# Designing a nanobody against a DUF960 family protein

The site on this DUF960 family protein poses a problem of mixed chemistry. Its helical face sets aliphatic side chains among hydrogen-bonding and charged ones, while a neighbouring strand offers an aromatic ring and exposed backbone. A binder must cover the nonpolar patches without stripping polar groups of water and leaving them unpaired.

Target sequence: MTKMKAPERYITRGIQGNLSPHLQQILFSLVDTRDNDAEKNGQKADYLSVFHIKRKDKRHIQIKMLQEQPPYNLKYMIQSIEDFKKSKVYVVREDDIDPFYIMLLPTEY

Starting nanobody (VHH) sequence: EVQLVESGGGLVRAGGSLRLSCAASLRTSDYGIIIMGWFRQDPGKEREFVAAINLNNGFTSYPDSVKGRFTISKDNARNAVYLQMNNLKPEDTAVYYCAVFLLSYSEGTLASYWGQGTQVTVSS

A model of the two together, with the target as the first chain:
């Protein structure tokens, strides 16, 4: 299987100060996988992905991934002891000649 | 079950280099997301994220403390990753743990597996 080059990824200052690079990697990976799956079916997923992040216990967090069009609501349990200061995060795909992702807080949208 | 085989730790002078290796026994066709990487830990402290790479698309992540000095790379044929550590500093001294994070296509838990750790000591 030939791999396509992943879109460039950008984060805001709000993300840099509030979400670890490891969690950023996971969120971008979820978006990229969803986008590639849609593209394989001749479709284009929503440009906006909404993440809710919730500590479930000392070693586990829940990440809920939402989009509006088409509706998509999946939960992922992740083993992580990392701290995070914000529970809601957006990832936006900018569709241009060279598409890219921006991760940001809702207050920065 | 995933087993991790890691190597490459040791003692090095400040400013020197080391290369860590980690191979995972896994079947890549079973997972939509495979992220491999390294964490490190000082005694009495929590593990700190060091580097990760997505084996599916090559996306890398680093914290500011190592960015520009450490480089993670992959070898998909061996399900292996390498951490090239350059310009090492005494504060990089820690036990380095290889980790793999696996997510199935449809749902579920992002499963994590960890190596036994390898000591990296940077003397001044």
């Amino acid at each position: 299987m030939t791999k396509m080059k992943a879109p460039e990824r950008y984060i805001t200052r709000g993300i840099q100060g509030n979400l670890s690079p490891h969690l950023q990697q996971i969120l971008f990976s979820l978006v990229d996988t969803r986008d590639n799956d849609a593209e394989k079916n001749g479709q284009k997923a929503d440009y906006l992905s909404v993440f809710h992040i919730k500590r479930k216990d000392k070693r586990h967090i829940q990440i809920k991934m939402l989009q509006e069009q088409p509706p998509y609501n999946l939960k992922y349990m992740i083993q992580s002891i990392e701290d995070f200061k914000k529970s809601k995060v957006y990832v936006v795909r900018e569709d241009d000649i060279d598409p890219f992702y921006i991760m940001l807080l809702p207050t920065e949208y | 079950e995933v087993q991790l085989v890691e190597s490459g730790g040791g003692l090095v002078r400040a400013g020197g280099s080391l290369r860590l290796s980690c191979a995972a026994s896994l079947r890549t066709s079973d997972y939509g997301i495979i992220i491999m990487g390294w964490f490190r830990q000082d005694p009495g402290k929590e593990r700190e994220f060091v580097a990760a790479i997505n084996l599916n698309n090559g996306f890398t992540s680093y914290p500011d403390s190592v960015k520009g000095r450490f480089t993670i790379s992959k070898d998909n044929a061996r399900n292996a990753v390498y951490l090239q550590m350059n310009n090492l500093k005494p504060e990089d001294t820690a036990v380095y743990y290889c980790a793999v994070f696996l997510l199935s296509y449809s749902e579920g838990t992002l499963a994590s597996y960890w190596g036994q750790g390898t000591q990296v000591t940077v003397s001044s």

All structures here are computer models, and all binding outcomes are predicted from them rather than measured. Residues are numbered sequentially along each chain, not by an antibody scheme.

At the start, the binder's CDR1 and CDR2 loops lie mainly against the helical face, its framework residues Phe39 and Phe49 cover target His22, and its CDR3 reaches the strand around target Met77. Each design is built on the best so far, called the incumbent, and compared with it. Mutated residues always belong to the binder.

1. Tyr105→Arg + Gly108→Asn. In CDR3, Tyr105 only grazes target Asp37, and Gly108 shares a backbone hydrogen bond with target Met77. The predicted consequence is strengthened binding, and both mutations are carried forward. Arg105 forms a salt bridge with target Asp37, despite the like charge of target Lys40 nearby, while Asn108 keeps the backbone bond. The new charge pair is a plausible source of the gain, although the two mutations are not tested apart.

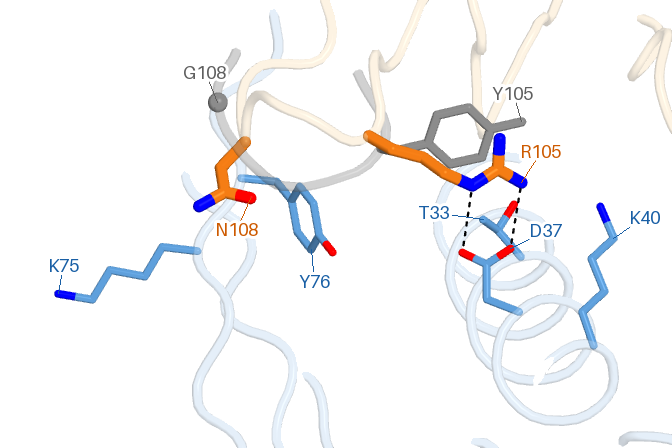
Tyr105→Arg and Gly108→Asn with target Thr33, Asp37, Lys40, Lys75 and Tyr76, showing old side chains in gray, new ones in orange and target residues in blue. Throughout, dashed lines are the polar contacts of just the one model drawn; the text counts only contacts that most of the models share.

2. Ile35→Asn + Leu103→Met. Ile35 in CDR1 rests on target Gln25 and Ile26, and Leu103 in CDR3 on target Tyr76. This variant's computed binding is far weaker than the incumbent's. Asn35 hydrogen-bonds to target Ser29 and Met103 reaches target Thr33 and Tyr76, but the pose shifts and binder Ile33 leaves target Ser29 and Leu30. The new hydrogen bond apparently does not repay the lost nonpolar packing.

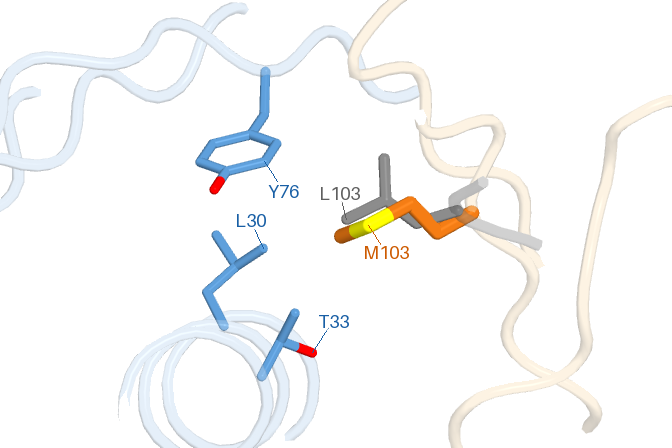
Leu103→Met with target Leu30, Thr33 and Tyr76.

3. Ile35→Pro + Leu103→Phe. The same contacts are at stake, with target Gln25 and Ile26 and with target Tyr76. Introduced into the incumbent, the pair produces a predicted loss in binding. Pro35 sits against target Ser29 instead, and Phe103 merely brushes target Leu30 and Thr33. Neither keeps its predecessor's partners, which suggests that shape matters here as well as hydrophobicity.

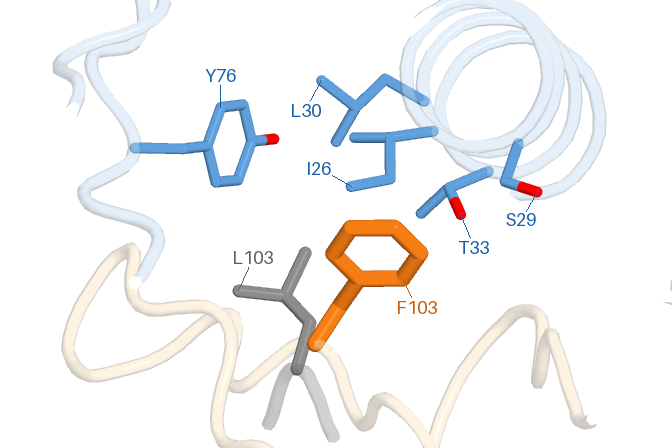
Leu103→Phe with target Ile26, Ser29, Leu30, Thr33 and Tyr76.

4. Ala52→Phe + Asn108→Asp. Ala52 in CDR2 lightly touches target Gln25, and Asn108 holds the backbone bond to target Met77. The modelled consequence is greatly weakened binding. No reliable pose emerges, so new contacts cannot be read. A phenyl ring may not fit where a methyl group sat, or the added charge may be costly.

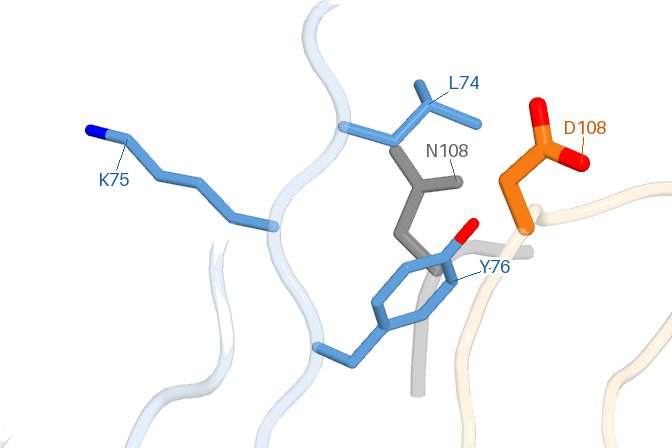
Asn108→Asp with target Leu74, Lys75 and Tyr76.

5. Ile53→Pro + Phe101→Leu. Ile53 in CDR2 skims target Gln25, and Phe101 in CDR3 lies against target His22. The variant's predicted binding falls far below the incumbent's. Pro53 still skims the glutamine, while Leu101 settles on target Ile26 and Ile78 in a shifted pose that loses CDR1 contacts with target Leu30 and Thr33. Proline may distort the CDR2 backbone, and abandoning the histidine may add to the cost.

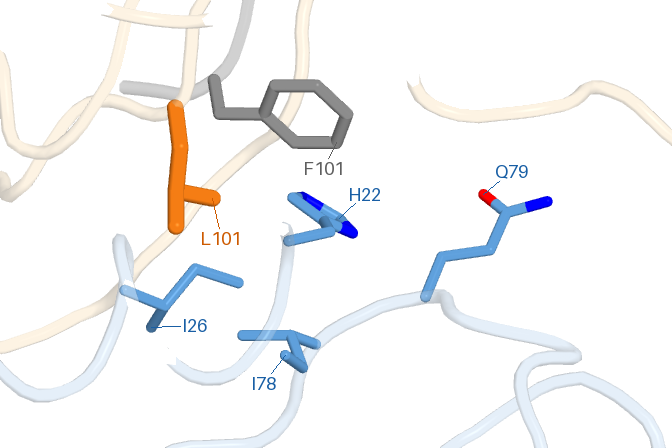
Phe101→Leu with target His22, Ile26, Ile78 and Gln79.

6. Ile35→Val + Leu103→Val. Ile35, on target Gln25 and Ile26, and Leu103, on target Tyr76, each become one carbon smaller. Placed in the incumbent, these mutations produce a large loss in computed binding. The binder cannot be positioned with confidence. Valine may lack the reach needed at one or both positions.

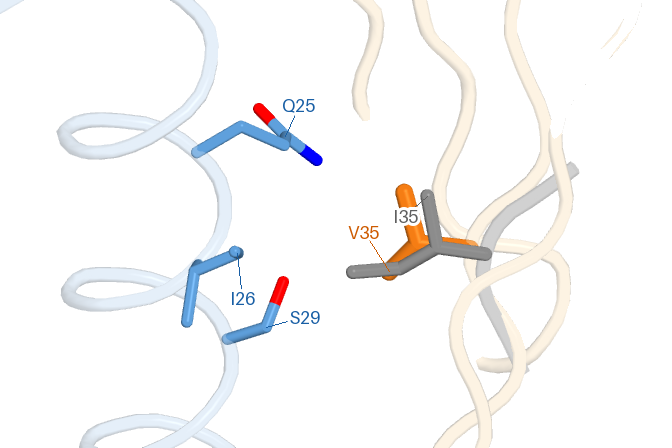
Ile35→Val with target Gln25, Ile26 and Ser29.

7. Ile33→Lys + Ser112→His. Ile33 in CDR1 covers target Ser29 and Leu30, and Ser112 in CDR3 hydrogen-bonds to target Gln79. The expected consequence is much weaker binding. With no dependable structure, any explanation is tentative: lysine brings charge to a partly nonpolar patch, and histidine needs more room than serine.

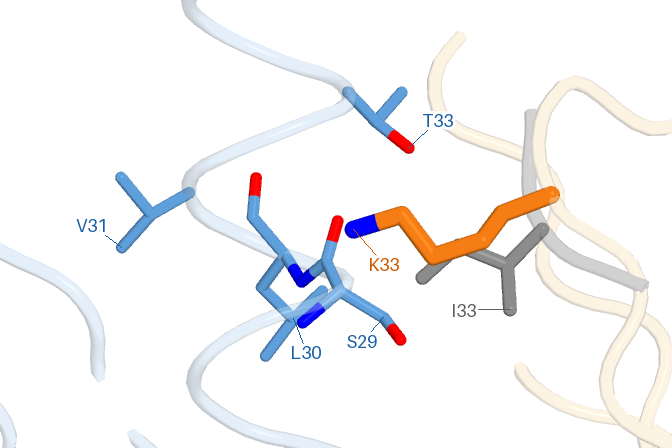
Ile33→Lys, laid onto the earlier design's pose, with target Ser29, Leu30, Val31 and Thr33.

8. Arg105→Asn + Asn108→Trp. Arg105 pairs with target Asp37, and Asn108 bonds through its backbone to target Met77. This variant's modelled binding is weaker than the incumbent's. Asn105 finds no lasting partner, and Trp108 lies on target Leu74 and Tyr76 without the backbone bond. The added aromatic packing seems insufficient to replace the polar interactions.

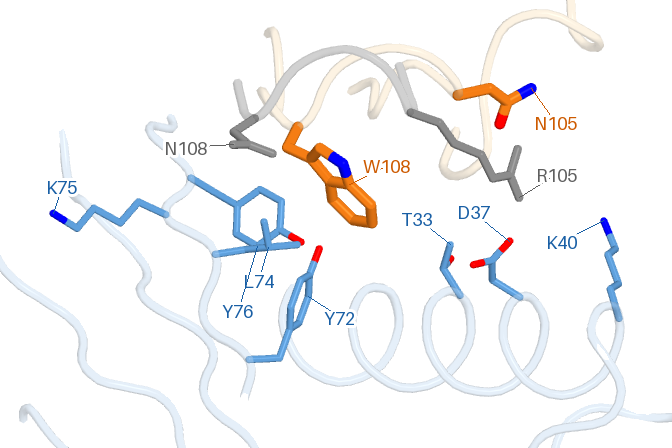
Arg105→Asn and Asn108→Trp with target Thr33, Asp37, Lys40, Tyr72, Leu74, Lys75 and Tyr76.

9. Ser61→Tyr + Arg105→Lys. Ser61 in CDR2 fits against target Pro21 and hydrogen-bonds to target Gln25, while Arg105 bridges to target Asp37. Introduced into the incumbent, the pair produces a large predicted loss in binding. The resulting pose is too uncertain to interpret. Since lysine retains the positive charge, crowding by tyrosine is a reasonable suspicion, but either mutation could be responsible.

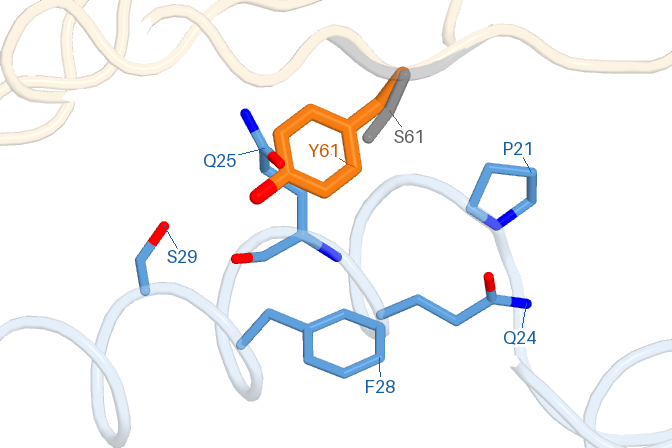
Ser61→Tyr, laid onto the earlier design's pose, with target Pro21, Gln24, Gln25, Phe28 and Ser29.

10. Phe59→Thr + Ser112→Val. Phe59 in CDR2 packs against target Arg9, Gln25 and Phe28, with a backbone hydrogen bond to that glutamine. Ser112 bonds to target Gln79. The computed consequence is greatly weakened binding. Neither replacement holds a steady contact, probably because threonine cannot span the surface that the ring covered and valine has no hydroxyl to offer.

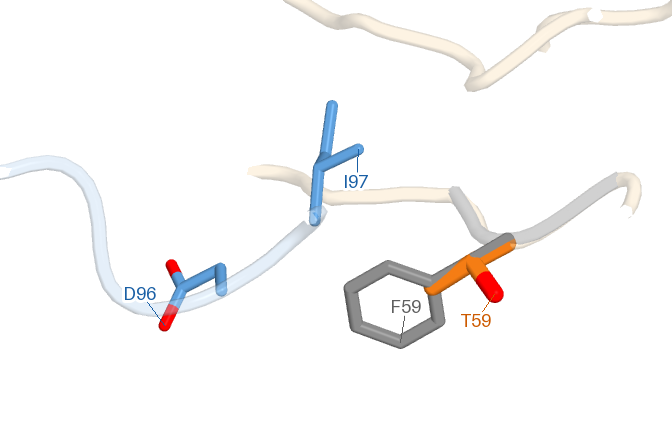
Phe59→Thr, with the old binder laid onto the new pose, and target Asp96 and Ile97.

11. Thr60→Ala + Leu102→Ala. Neither Thr60 in CDR2 nor Leu102 in CDR3 touches the target consistently. This variant's predicted binding is stronger than the incumbent's, and both mutations are kept. Ala60 only grazes target Gln25, and Ala102 has no steady partner. Elsewhere, binder Glu46 gains a salt bridge to target Arg59, binder Asn56 a hydrogen bond to target Asp32, and binder Ile35 a contact with target Ser29, while binder Gly32 and Ile33 lose their hold on the helix. The alanines' own contacts do not explain the gain, which may reflect how the loops settle.

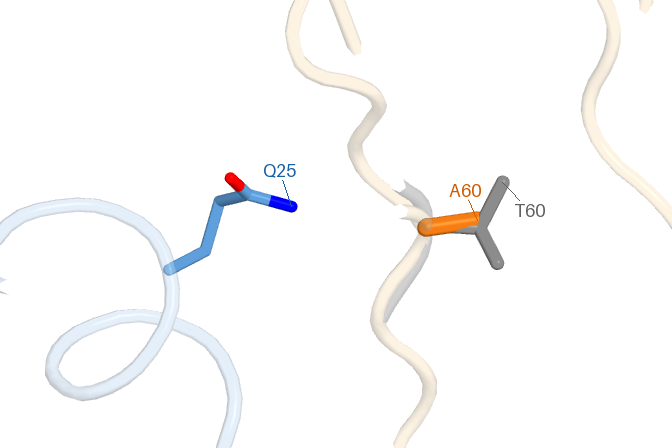
Thr60→Ala with target Gln25.

12. Ile33→Phe + Phe101→Glu. Ile33 now lacks a steady contact, and Phe101 only skims target His22. Added to the incumbent, the pair produces a gain in modelled binding and is carried forward. Phe33 covers target Ser29 and Leu30, and Glu101 both packs against target His22 and hydrogen-bonds to it. Binder Gly32 regains a backbone bond to target Thr33, although the contacts just acquired by binder Ile35, Glu46 and Asn56 disappear. The larger ring plausibly reaches the helix more easily, and a carboxylate gives histidine a polar partner, but their shares of the gain are unknown.

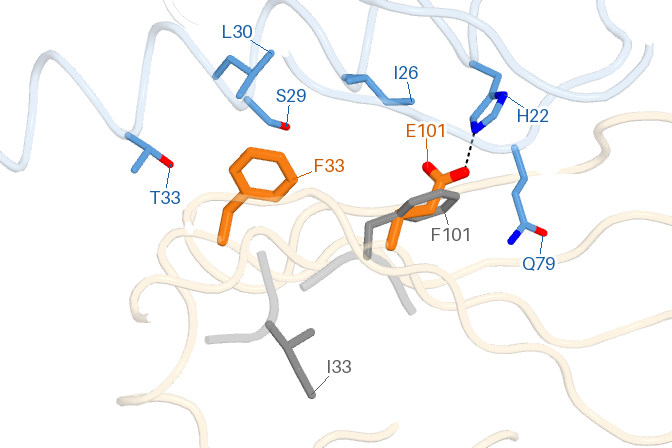
Ile33→Phe and Phe101→Glu with target His22, Ile26, Ser29, Leu30, Thr33 and Gln79.

13. Leu103→Tyr + Asn108→Tyr. Leu103 rests on target Tyr76, and Asn108 by now only brushes target Leu74, Lys75 and Tyr76. The predicted consequence is much weaker binding. Tyr103 meets target Thr33 and Tyr76, and Tyr108 meets target Leu74, yet binder Gly32 and Phe33 lose their helix contacts. Extra bulk in CDR3 may be accommodated at the expense of CDR1.

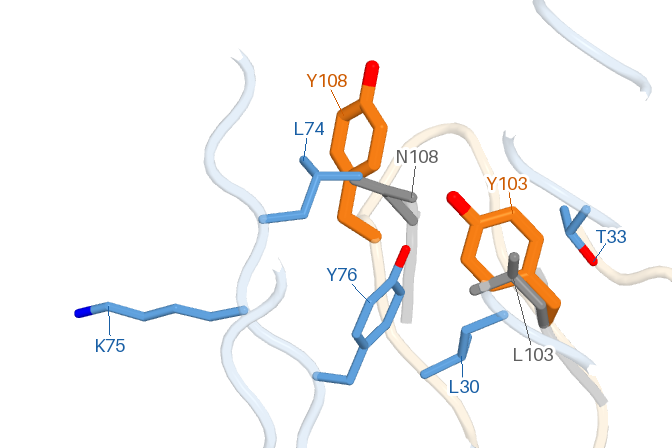
Leu103→Tyr and Asn108→Tyr with target Leu30, Thr33, Leu74, Lys75 and Tyr76.

14. Ile35→Leu + Asn57→Ala. Ile35 covers target Gln25 and Ile26, while Asn57 in CDR2 touches target Ala6 and hydrogen-bonds to target Asp32. The variant's computed binding is far weaker than the incumbent's. Leu35 keeps the same partners, but Ala57 makes only glancing contacts, and binder Gly32 and Phe33 again disengage. The missing hydrogen bond, the altered branching at position 35, or both may be the cause.

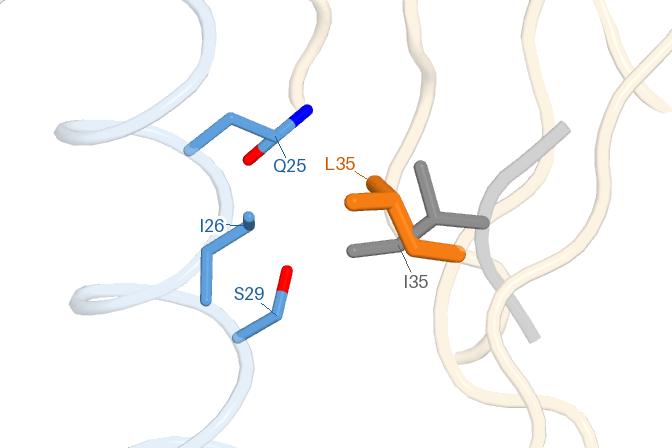
Ile35→Leu with target Gln25, Ile26 and Ser29.

15. Glu107→Asp + Asn108→Pro. In CDR3, Glu107 has no consistent partner, and Asn108 skims target Leu74, Lys75 and Tyr76. Introduced into the incumbent, these mutations produce a predicted loss in binding. Asp107 remains unengaged, and Pro108 packs against target Leu74 and Tyr76. These contacts offer no clear reason for the decline.

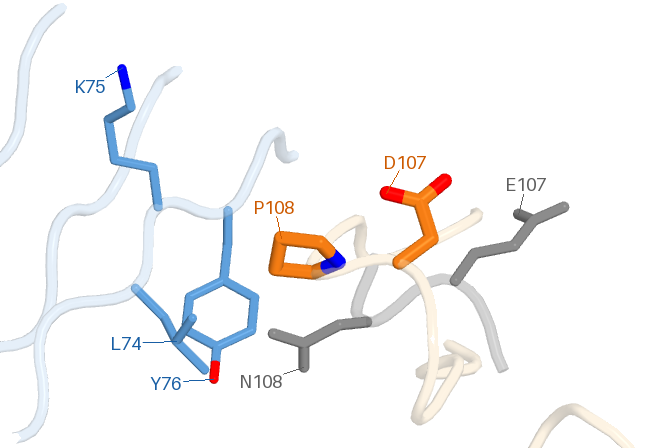
Glu107→Asp and Asn108→Pro with target Leu74, Lys75 and Tyr76.

16. Phe33→Ile + Asn57→Ser. Phe33 lies on target Ser29 and Leu30, and Asn57 touches target Ala6 and bonds to target Asp32. The modelled consequence is weakened binding. Ile33 loses steady contact, and Ser57 barely reaches target Ala6, Arg9 and Asp32. Both side chains appear too short in this setting, even though binder Asn56 picks up a bond to the aspartate.

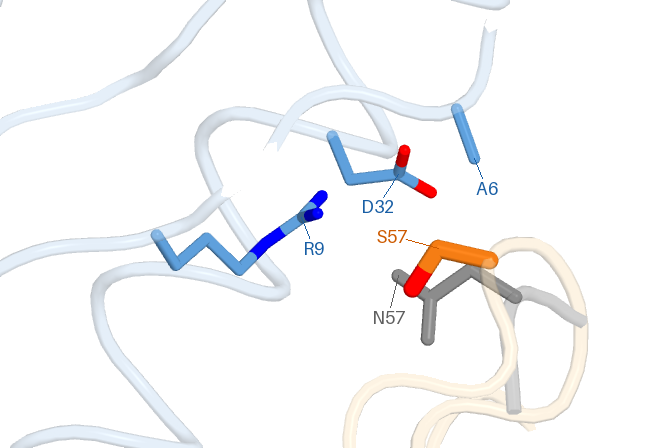
Asn57→Ser with target Ala6, Arg9 and Asp32.

17. Leu103→Thr + Ser112→Ala. Leu103 sits against target Tyr76, and Ser112 against target Gln79. This variant is expected to bind more weakly than the incumbent. Thr103 still touches the tyrosine, but binder Leu110 no longer does, and Ala112 has no lasting contact. Thinner coverage of the target strand is a likely reason.

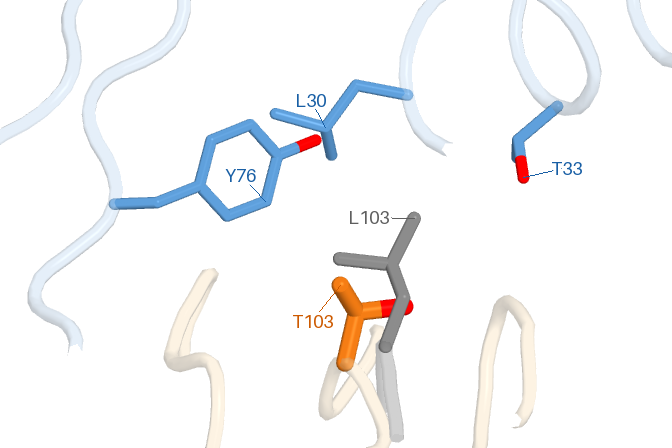
Leu103→Thr with target Leu30, Thr33 and Tyr76.

18. Asn54→Ile + Ser61→Ile. In CDR2, Asn54 hydrogen-bonds to target Ser29, and Ser61 to target Gln25 while touching target Pro21. Placed in the incumbent, the pair produces a large loss in computed binding. Both isoleucines press against target Gln25, and Ile61 keeps the proline contact, but the hydrogen bonds are gone, as is that from binder Asn57 to target Asp32. Covering polar groups without pairing them probably carries a desolvation penalty.

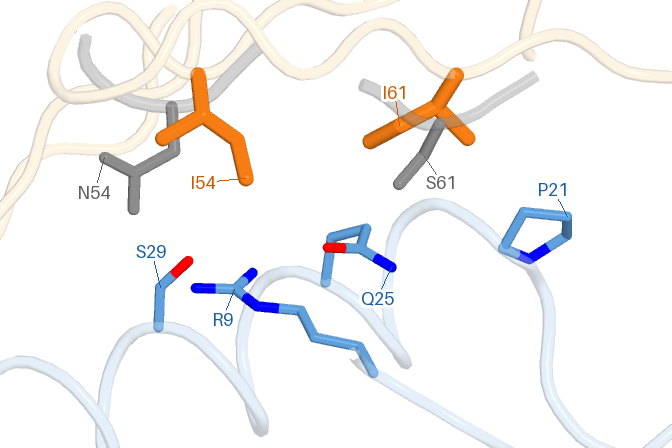
Asn54→Ile and Ser61→Ile with target Arg9, Pro21, Gln25 and Ser29.

19. Asn108→Pro + Ala111→Glu. In CDR3, Asn108 grazes target Leu74, Lys75 and Tyr76, and Ala111 has no steady partner. The predicted consequence is roughly preserved binding, and the incumbent stays. Pro108 lightly touches target Lys75 and Tyr76, while Glu111 remains unengaged. Proline is thus tolerated in this pairing, which hints that the loss in design 15 involves Asp107.

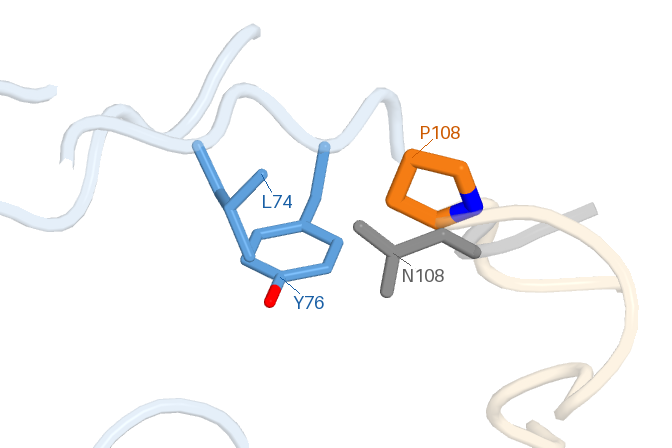
Asn108→Pro with target Leu74 and Tyr76.

The best overall is design 12, which is predicted to bind far better than the starting nanobody and has a confidently modelled interface. It carries Ile33→Phe + Thr60→Ala + Phe101→Glu + Leu102→Ala + Tyr105→Arg + Gly108→Asn.

Final sequence: EVQLVESGGGLVRAGGSLRLSCAASLRTSDYGFIIMGWFRQDPGKEREFVAAINLNNGFASYPDSVKGRFTISKDNARNAVYLQMNNLKPEDTAVYYCAVEALSRSENTLASYWGQGTQVTVSS

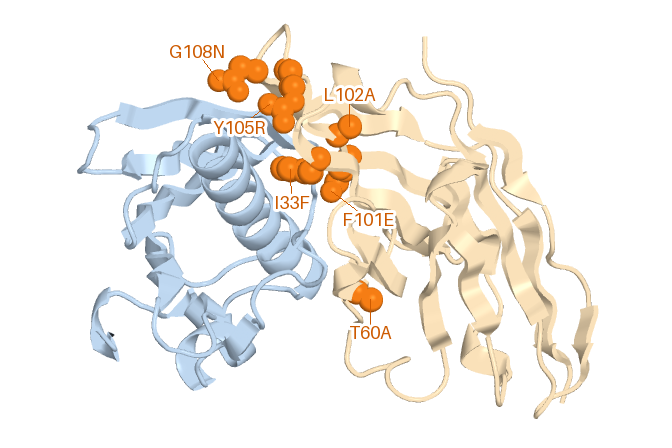
The final complex, with the target in pale blue, the binder in pale orange and the side chains that differ from the start as orange spheres.

Against this target, the predictions favor closely fitted nonpolar contacts interspersed with specific polar partners. For packing, they favor binder Phe33 over target Ser29 and Leu30, binder Ile35 over target Gln25 and Ile26, and binder Phe59 beside target Ala6, Pro7 and Arg9. On the strand, they favor leucine at binder position 103 against target Tyr76 and serine at 112 against target Gln79. Binder Phe39, Glu46, Phe49 and Leu110 also line the interface, though alternatives are untested.

The favored polar pairs join binder Glu101 to target His22, binder Arg105 to target Asp37, and the binder's small Asn54, Asn57 and Ser61 to target Ser29, Asp32 and Gln25, respectively. Alanines suit binder positions 60 and 102, perhaps indirectly.

Because mutations come in pairs, each single-position preference is an inference. Taken together, the predictions argue against replacing the CDR2 hydrogen-bonding residues with hydrophobic or bulky ones, shrinking the ring at binder position 59, reshaping binder positions 35 and 103, and adding CDR3 contacts that cost CDR1 its hold on the helix.